# Design review: an antibody Fv against cytochrome c'

The target was cytochrome c' from Rhodocyclus tenuis.

Target sequence: EPAKSEDLIKWRQSAYQVLHWNMDRLKANIDSPQYNKDDGIKAANTIAAIANSGMGSLFAAGTETGKGWHPTSVKPAFFTDGKKVGEVAVAFNKEANELAKVAATGDAAAVKAQFGKVGQTCKACHDDFRRKD

Starting Fv, numbered sequentially along each chain: VH: QVQLVQSGAEVKKPGASVKVSCKAFGYGLTSLSLHWVRQAPGQGLEWVGWIEWTFRATNYAQKFQGRVTMTRDTSISTAYMELSRLRSDDTAVYYCAREEYFVFAFEIWGQGTMVTVSS VL: DIQMTQSPSSVSASVGDRVTIACRASESGPILINWYQQRPGKAPQLLIYANSKLDSGVPSRFSGSGSGTDFTLTINSLQPEDFATYYCQQHFSGPETFGGGTKLEIK

The two are predicted to dock like this:
Amino acid sequence: EPAKSEDLIKWRQSAYQVLHWNMDRLKANIDSPQYNKDDGIKAANTIAAIANSGMGSLFAAGTETGKGWHPTSVKPAFFTDGKKVGEVAVAFNKEANELAKVAATGDAAAVKAQFGKVGQTCKACHDDFRRKD
Amino acid sequence: QVQLVQSGAEVKKPGASVKVSCKAFGYGLTSLSLHWVRQAPGQGLEWVGWIEWTFRATNYAQKFQGRVTMTRDTSISTAYMELSRLRSDDTAVYYCAREEYFVFAFEIWGQGTMVTVSS
Amino acid sequence: DIQMTQSPSSVSASVGDRVTIACRASESGPILINWYQQRPGKAPQLLIYANSKLDSGVPSRFSGSGSGTDFTLTINSLQPEDFATYYCQQHFSGPETFGGGTKLEIK
């Protein structure tokens, strides 16, 4: 039996919470006086794993409205503008995977630069597809 | 939406201290760094420092080392900046500001707190 | 510390004009520049991030460009609400630093 709309919304909200936590964790590491390479690798790899996880399947028809852990805040355009959504998703996936490669080097300045590029893709998606109110 | 609300205006004498608060409203507040920026009357913006939320690490502009302390209380989502041994040239509006989307930009600003230092 | 030198310090212009504001960093490196608009009596507001990306809701007449040490903010076809003070900022390397500001005044 297909997953319920509520479950799909819960799962995508949960995945984005873990994604956000790892972005926070990596940002704090980058901003600290002493960059921790091992923690950087863990966070970057988790971000890339979520990017590669096939999250698009959690945005099925019937999930444009409704509630998971809280009401969905995705704009209707996310479900109708497939070209733009695809472009944003590809950009995020590209930069997240590059972040994991850069994190493996332990070069804190390079990690910061690549982290910023991932951040730009996050903001671009939210600006286009997240309700502000 | 995320908002930063600061404590009210303060008038202080030289040599005193001031503690400005910045309360965050909205979700996701406990994991973001908070910056303090000041602006003297008719002047530009001057970065004072920041506090990293998770580890409470701080980084202060050299000019303020030894006179500024930044702290936070996660239970009430509030950050504080305390500036001691005040001088007349510390008269300024003090802003708290934070990043929202990991782009290294200050997207959210408090309304500012005027601190006046006069004899 | 990276110093941000902003020029000019003030500009007089008319509605409809094109204005360009420059910001120069004292060192090169992977520097990303933000631009803020501050209207009198208000907190600054983010205009442009990452050299050239418009913040949500910012009109397309604003644009940012530059790399290395030289960055610009351009306003095409000035509107009455654009008369304000503009600041560049780097957040990438060392302590955060702002340019000295450019006050854009009506001619």
């Amino acid at each position: 039996e297909p997953a319920k709309s509520e479950d799909l919304i819960k799962w995508r909200q949960s995945a984005y919470q873990v994604l956000h936590w790892n972005m926070d964790r990596l940002k704090a590491n980058i901003d600290s006086p002493q960059y921790n390479k091992d923690d950087g690798i863990k966070a970057a790899n988790t971000i890339a794993a979520i990017a590669n996880s096939g999250m698009g399947s959690l945005f099925a028809a019937g999930t444009e409205t409704g509630k998971g852990w809280h009401p969905t805040s995705v704009k209707p355009a996310f479900f109708t503008d497939g070209k733009k959504v695809g472009e944003v998703a590809v950009a995020f996936n590209k930069e997240a995977n590059e972040l994991a490669k850069v994190a493996a080097t332990g070069d804190a300045a390079a990690v910061k630069a690549q982290f910023g590029k991932v951040g730009q893709t996050c903001k671009a998606c939210h600006d286009d597809f997240r309700r502000k109110d | 939406q995320v908002q930063l609300v600061q404590s009210g205006a303060e008038v202080k004498k030289p040599g005193a201290s001031v503690k400005v608060s910045c309360k965050a409203f909205g979700y996701g507040l406990t994991s973001l760094s908070l910056h303090w920026v000041r602006q003297a009357p008719g002047q530009g913006l001057e970065w004072v420092g920041w506090i990293e939320w998770t580890f409470r690490a701080t980084n202060y502009a050299q000019k303020f080392q030894g006179r500024v302390t930044m702290t936070r209380d996660t239970s009430i989502s509030t950050a504080y900046m305390e500036l001691s041994r005040l001088r007349s040239d510390d008269t300024a509006v003090y802003y708290c500001a934070r990043e929202e989307y990991f782009v290294f930009a200050f997207e959210i600003w408090g309304q500012g707190t005027m601190v006046t230092v006069s004899s | 510390d990276i110093q941000m030198t902003q020029s000019p310090s003030s500009v007089s212009a008319s509605v409809g004009d094109r204005v360009t504001i420059a910001c120069r960093a004292s060192e090169s490196g992977p520097i990303l520049i933000n631009w803020y608009q501050q209207r009198p009596g208000k907190a600054p507001q983010l205009l442009i991030y990452a050299n050239s990306k418009l913040d949500s809701g910012v009109p397309s007449r604003f644009s940012g460009s530059g790399s290395g040490t030289d960055f610009t903010l351009t306003i095409n076809s000035l509107q009455p609400e654009d008369f304000a003070t503009y600041y560049c900022q780097q957040h990438f390397s060392g302590p955060e630093t702002f340019g000295g500001g450019t006050k854009l005044e009506i001619k």

All structures and effects on binding described here came from computational prediction, not from experiments.

## 1. VL p.Phe92Tyr

VL p.Phe92Tyr, in CDR-L3, was predicted to leave binding about the same. Tyrosine kept the backbone hydrogen bond to target Lys112 and the packing against Ala113. It added a hydrogen bond to the target's Ala109 backbone but stopped packing against Lys112. The starting design remained the incumbent.

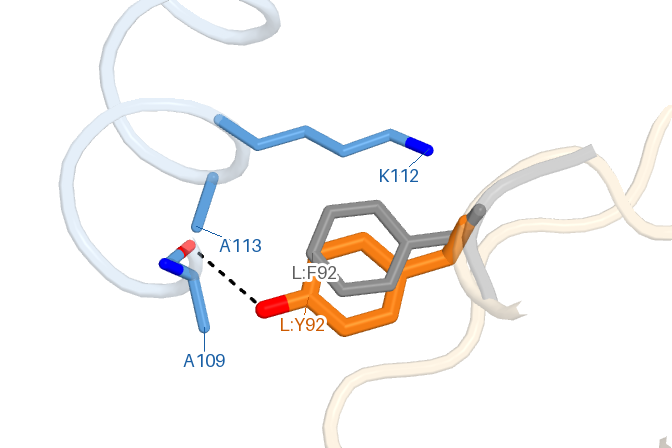
VL p.Phe92Tyr beside target Ala109, Lys112 and Ala113, with the old side chain gray, the new one orange and target residues blue. Only one of the repeated predictions is pictured each time, with dashes for its possible hydrogen bonds; the text counts only contacts that most of the models share.

## 2. VH p.Phe102Tyr

The predicted effect of VH p.Phe102Tyr, in CDR-H3, was positive, and this mutant became the incumbent. Phenylalanine had rested against target His20, Met23, Asp24, Lys27 and Phe115. Tyrosine still packed against Met23, Asp24 and Phe115, and now hydrogen-bonded to Asp24 and the His20 backbone. Its hydroxyl probably satisfied the polar edge of this patch while the ring covered the hydrophobic part.

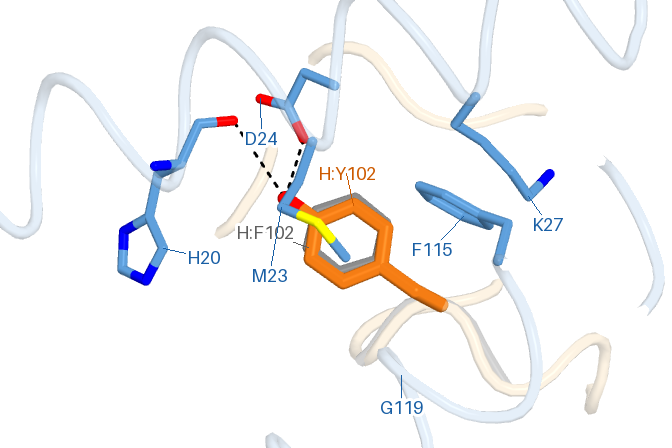
VH p.Phe102Tyr among target His20, Met23, Asp24, Lys27 and Phe115.

## 3. VH p.Glu99Gln

VH p.Glu99Gln was predicted to weaken binding greatly and was dropped. The CDR-H3 glutamate had formed a salt bridge with target Lys27. Glutamine is similar in size but neutral, which suggested that the charge mattered. The mutant could not be placed reliably on the target, so its contacts were unknown.

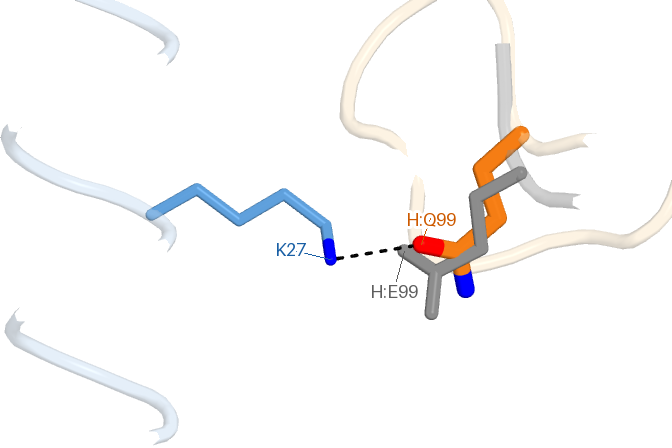
VH p.Glu99Gln with target Lys27.

## 4. VH p.Ser33Tyr + VH p.Phe104Trp + VL p.Leu32Tyr

Together, VH p.Ser33Tyr + VH p.Phe104Trp + VL p.Leu32Tyr were predicted to strengthen binding slightly, and all were carried forward. In CDR-H1, serine had only grazed target Lys27 and Asp31, whereas VH Tyr33 packed against both and hydrogen-bonded to Asp31. In CDR-H3, VH Trp104 preserved phenylalanine's contacts with target Lys27, Lys112, Phe115 and Gly116, and also hydrogen-bonded to Asp31.

In CDR-L1, leucine had scarcely reached target Gln120. VL Tyr32 instead lay against target Ala113 and Gly116 and hydrogen-bonded to the Ala113 backbone. Aromatic rings bearing hydrogen-bond donors plausibly suited these helical surfaces, but no single substitution could be credited, and some packing was lost, including that of VH Trp50 against target Asp31.

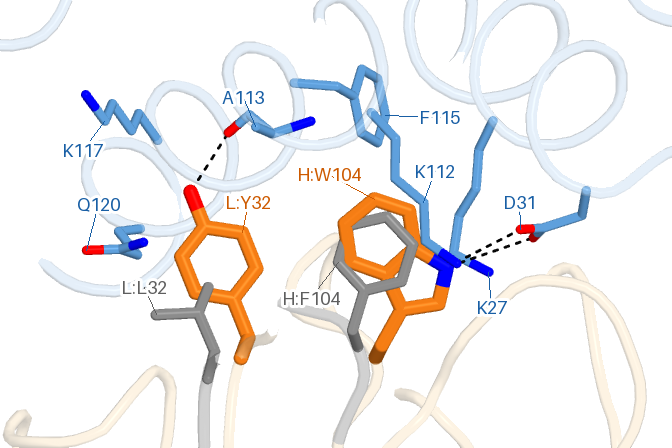
VH p.Phe104Trp + VL p.Leu32Tyr with target Lys27, Asp31, Lys112, Ala113, Phe115 and Gln120.

## 5. VH p.Thr54Lys + VL p.Lys53Asn + VL p.Asp55Glu

VH p.Thr54Lys + VL p.Lys53Asn + VL p.Asp55Glu had a positive predicted effect and replaced the incumbent. In CDR-H2, VH Lys54 brushed target Trp21, where threonine had made no lasting contact. In CDR-L2, VL Asn53 turned a marginal contact with target Gln120 into a hydrogen bond. VL Glu55, like aspartate, formed a salt bridge with target Lys123 while lying near the similarly charged Asp127. VH Val103 also regained its packing against target Lys123. The pairing of amides at Gln120 may have helped, though it was not tested alone.

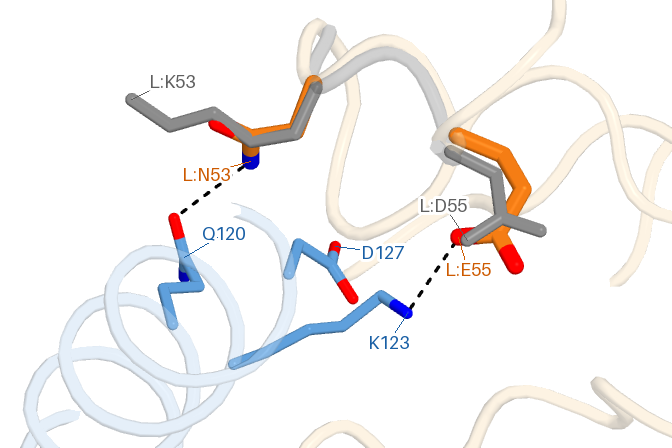
VL p.Lys53Asn + VL p.Asp55Glu with target Gln120, Lys123 and Asp127.

## 6. VH p.Glu99Tyr

For VH p.Glu99Tyr, the predicted effect was strongly negative, and the incumbent stayed. No dependable pose emerged. Like glutamine, tyrosine could not supply the salt bridge to target Lys27, reinforcing the inference that this position needed an acid.

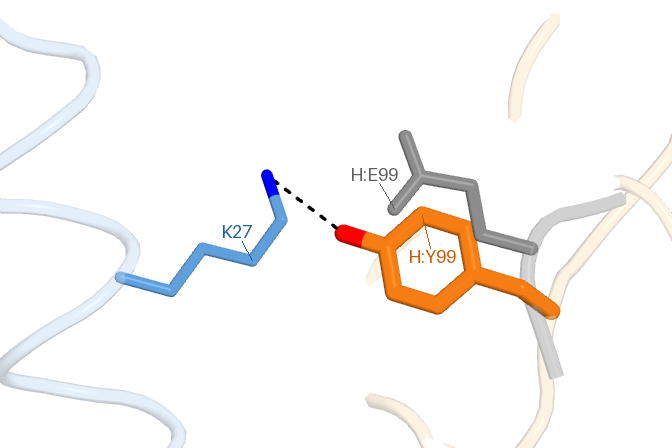
VH p.Glu99Tyr with target Lys27.

## 7. VH p.Leu32Pro

VH p.Leu32Pro was predicted to strengthen binding slightly and was adopted. The CDR-H1 leucine had made no consistent contact, whereas proline packed against target Asp24. VH Lys54 and VH Phe55 also settled against Asp24, with the phenylalanine reaching target Arg25 too. Proline's constrained backbone may have helped seat both loops on that helix.

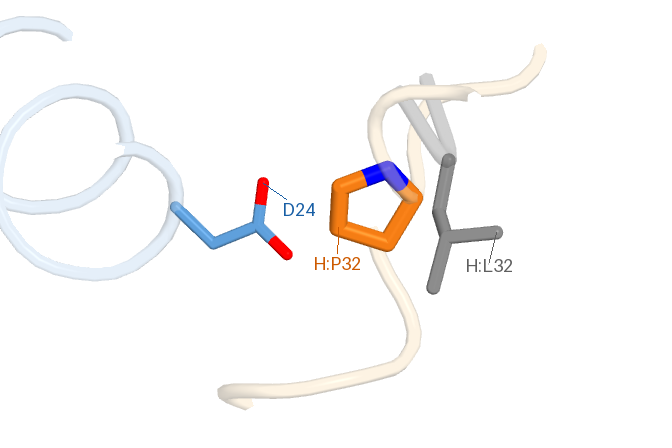
VH p.Leu32Pro with target Asp24.

## 8. VH p.Leu29Phe

Predicted binding was essentially unchanged by VH p.Leu29Phe, so the incumbent stood. Leucine, in CDR-H1, had packed against target His126 and Arg130, while phenylalanine found no stable partner. Those leucine contacts therefore seemed dispensable.

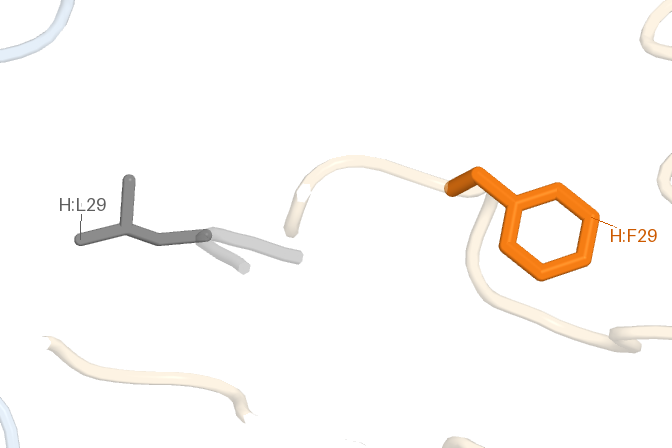
VH p.Leu29Phe, with the old binder laid onto the new pose and no target residue close enough to draw.

## 9. VL p.His91Tyr

VL p.His91Tyr had a neutral predicted effect and was not kept. Histidine, in CDR-L3, had only skimmed target Lys112, whereas tyrosine hydrogen-bonded to it through its own backbone. Losses elsewhere, including the bond from VH Tyr102 to the target's His20 backbone, may have offset this.

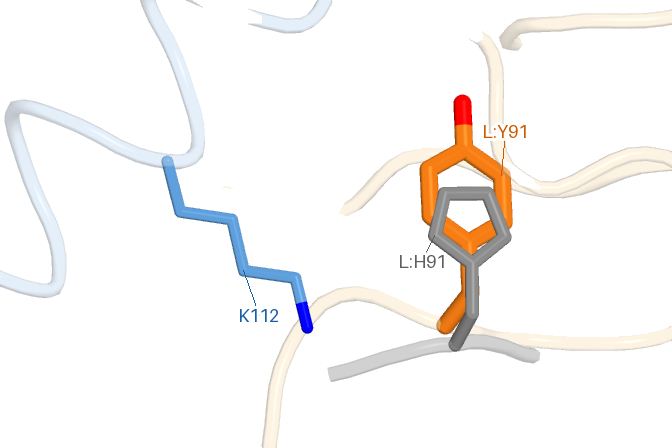
VL p.His91Tyr with target Lys112.

## 10. VH p.Leu29Phe + VH p.Tyr101Glu

The predicted effect of VH p.Leu29Phe + VH p.Tyr101Glu was slightly positive, and both entered the incumbent. VH Phe29 again gave up leucine's contacts. In CDR-H3, VH Glu101 retained tyrosine's packing against target Lys123 and His126 and added a hydrogen bond to His126. Because the phenylalanine alone had been neutral, glutamate was the likelier contributor, its carboxylate suiting a site beside lysine and histidine.

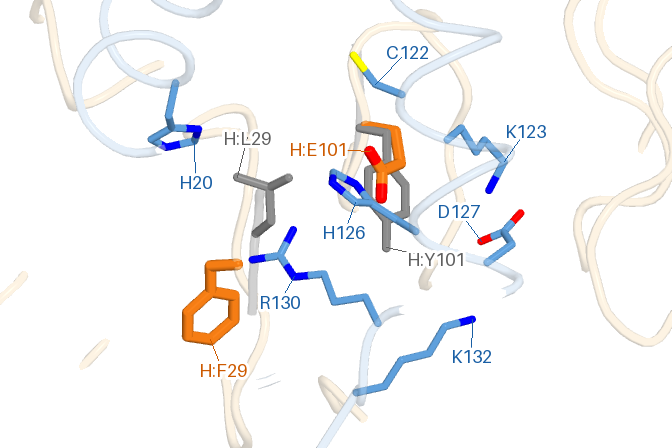
VH p.Leu29Phe + VH p.Tyr101Glu with target His20, Lys123, His126, Asp127 and Arg130.

## 11. VH p.Val103Leu

VH p.Val103Leu was predicted to weaken binding and was discarded. Both side chains packed against target Gly119, Gln120 and Lys123 from CDR-H3. However, VH Tyr102 lost its bond to the target's His20 backbone, and VL Tyr32 lost its packing against target Gly116. Glycine lets a partner approach a helix closely, so the longer leucine may have displaced its neighbors.

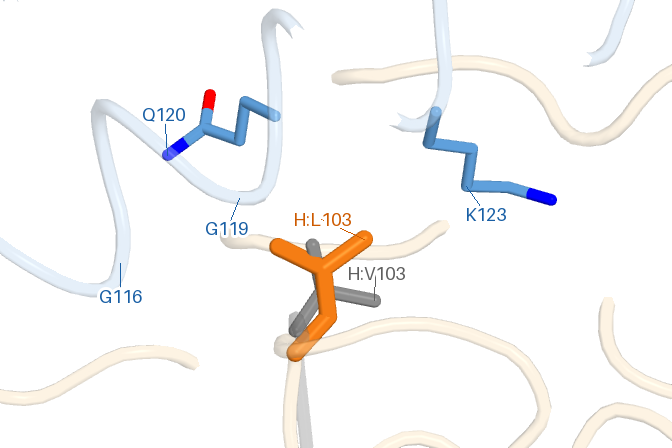
VH p.Val103Leu with target Gly116, Gly119, Gln120 and Lys123.

## 12. VH p.Glu101Asp + VH p.Val103Leu

Combining VH p.Glu101Asp + VH p.Val103Leu was predicted to weaken binding sharply, and neither was retained. The shorter VH Asp101 still hydrogen-bonded to target His126 but no longer packed against it, while VH Leu103 spread onto target Gly116. VH Tyr33 lost its hydrogen bond to target Asp31, and VH Lys54 lost a salt bridge to target Asp24. The decline exceeded that of leucine alone, suggesting that aspartate compounded it in this setting.

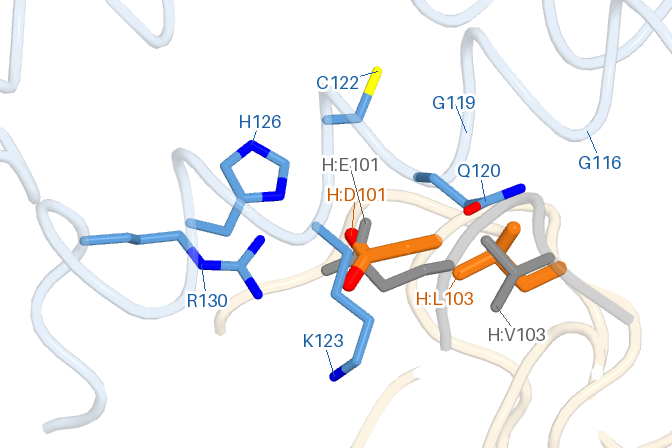
VH p.Glu101Asp + VH p.Val103Leu with target Gly116, Gly119, Gln120, Lys123 and His126.

## 13. VH p.Glu101Asp + VL p.Tyr32Glu

With VH p.Glu101Asp + VL p.Tyr32Glu, predicted binding hardly moved, and the incumbent held. VH Asp101 again kept the hydrogen bond to target His126 without the packing. This time it formed a salt bridge with target Lys123, although it also approached the negatively charged Asp127. VL Glu32 surrendered tyrosine's contacts with target Ala113 and Gly116 and merely grazed Gln120. Gains and losses may have cancelled, and aspartate appeared tolerable here, with VH Val103 in place.

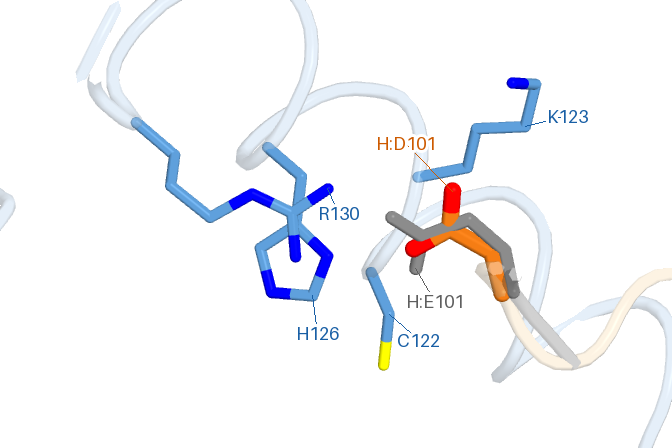
VH p.Glu101Asp with target Cys122, Lys123, His126 and Arg130.

## 14. VL p.Pro95Ser

VL p.Pro95Ser was predicted to make little difference to binding and was left out. Neither residue engaged the target steadily from this CDR-L3 position, consistent with a minor role, although some contacts shifted elsewhere.

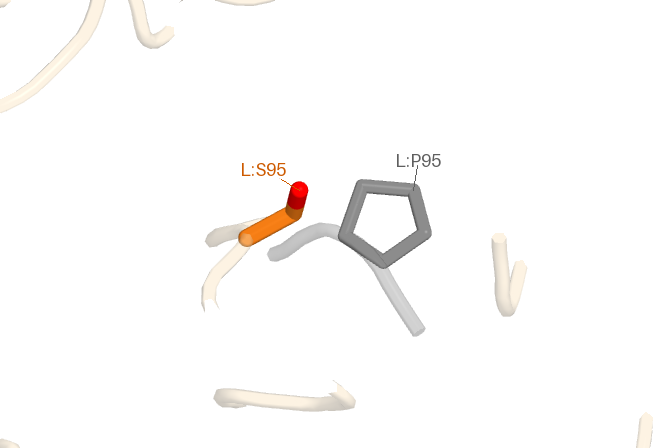
VL p.Pro95Ser, with no target residue near enough to show.

## 15. VL p.Ile33Leu

The predicted effect of VL p.Ile33Leu was negligible, so isoleucine stayed. Neither isomer made a lasting target contact from CDR-L1. VL His91 gained a hydrogen bond to target Asp31 and packing against Lys112, without evident benefit.

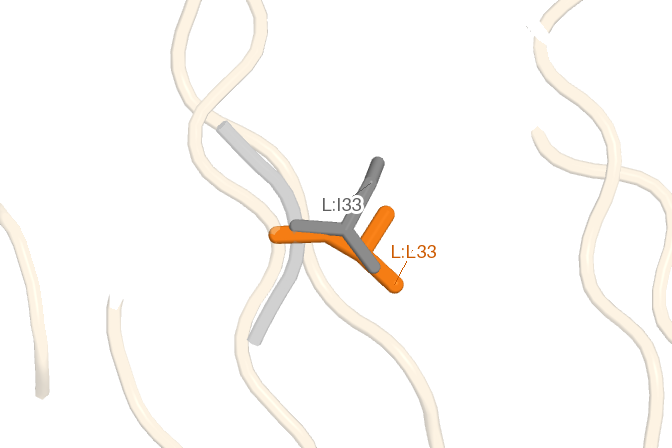
VL p.Ile33Leu, with no target residue within drawing range.

## 16. VH p.Val103Leu + VL p.Ile33Leu + VL p.Phe92Tyr

VH p.Val103Leu + VL p.Ile33Leu + VL p.Phe92Tyr had a negative predicted effect and was set aside. VH Leu103 touched the same target residues as valine, and VL Leu33 still had no steady partner. VL Tyr92 lost phenylalanine's packing and backbone hydrogen bond at target Lys112, keeping only a glancing contact. Each VL substitution had been neutral alone, the tyrosine in an earlier background, so VH Leu103 was the most likely cause.

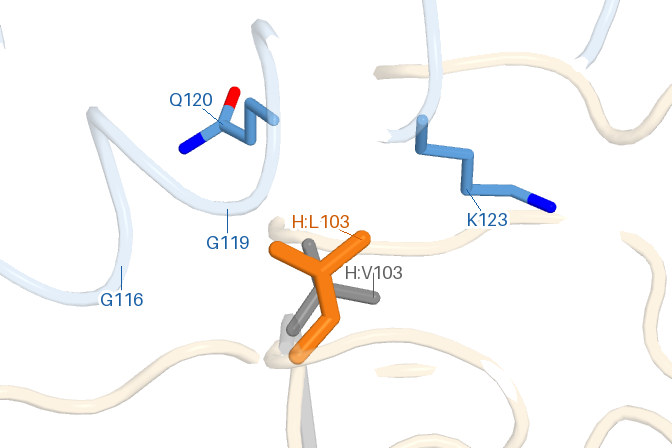
VH p.Val103Leu with target Gly116, Gly119, Gln120 and Lys123.

## 17. VL p.Ser93Thr

No appreciable change in binding was predicted for VL p.Ser93Thr, and the incumbent remained. Serine, in CDR-L3, had lightly touched target Lys112, and threonine made no persistent contact, suggesting that this side chain contributed little.

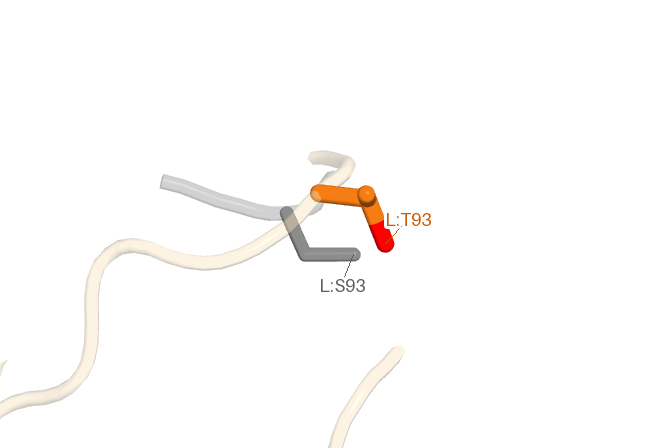
VL p.Ser93Thr, with no target residue close enough to appear.

## The final design and what the target favored

Mutant 10 was the best overall, with much stronger predicted binding than the starting Fv. It combined the substitutions of mutants 2, 4, 5, 7 and 10.

Final sequence: VH: QVQLVQSGAEVKKPGASVKVSCKAFGYGFTSPYLHWVRQAPGQGLEWVGWIEWKFRATNYAQKFQGRVTMTRDTSISTAYMELSRLRSDDTAVYYCAREEEYVWAFEIWGQGTMVTVSS VL: DIQMTQSPSSVSASVGDRVTIACRASESGPIYINWYQQRPGKAPQLLIYANSNLESGVPSRFSGSGSGTDFTLTINSLQPEDFATYYCQQHFSGPETFGGGTKLEIK

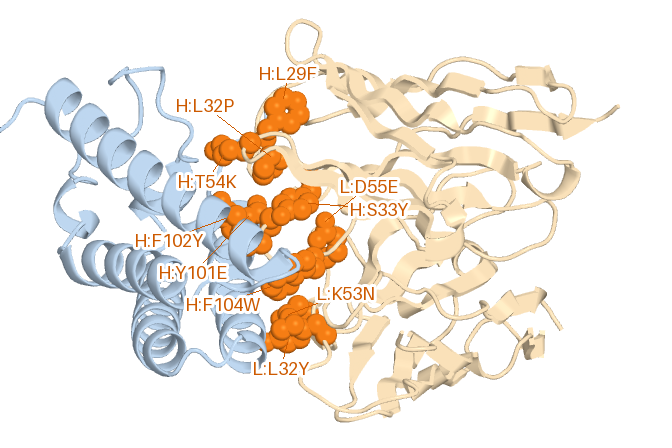
The final complex, with the target pale blue, the binder pale orange and side chains that differ from the start as orange spheres.

The predictions favored an interface centered on CDR-H3. They called for an acid at VH 99 facing target Lys27, a tyrosine at VH 102 joining hydrophobic packing with hydrogen bonds to target His20 and Asp24, and a compact valine at VH 103 against target Gly119. Glutamate at VH 101 seemed mildly preferred beside target His126, while VH Glu107 and VL Glu55 paired with target Lys123.

Other preferences were supported only in groups: hydrogen-bonding aromatics at VH 33 and VH 104 for target Asp31 and at VL 32 for target Ala113, lysine at VH 54 near target Asp24, and asparagine at VL 53 for target Gln120. Proline at VH 32 gave a small predicted gain alone, whereas the single substitutions tried in CDR-L3 gave none. Above all, the predictions argued against removing the charge of VH Glu99 or enlarging VH Val103 to leucine, especially alongside a shorter acid at VH 101.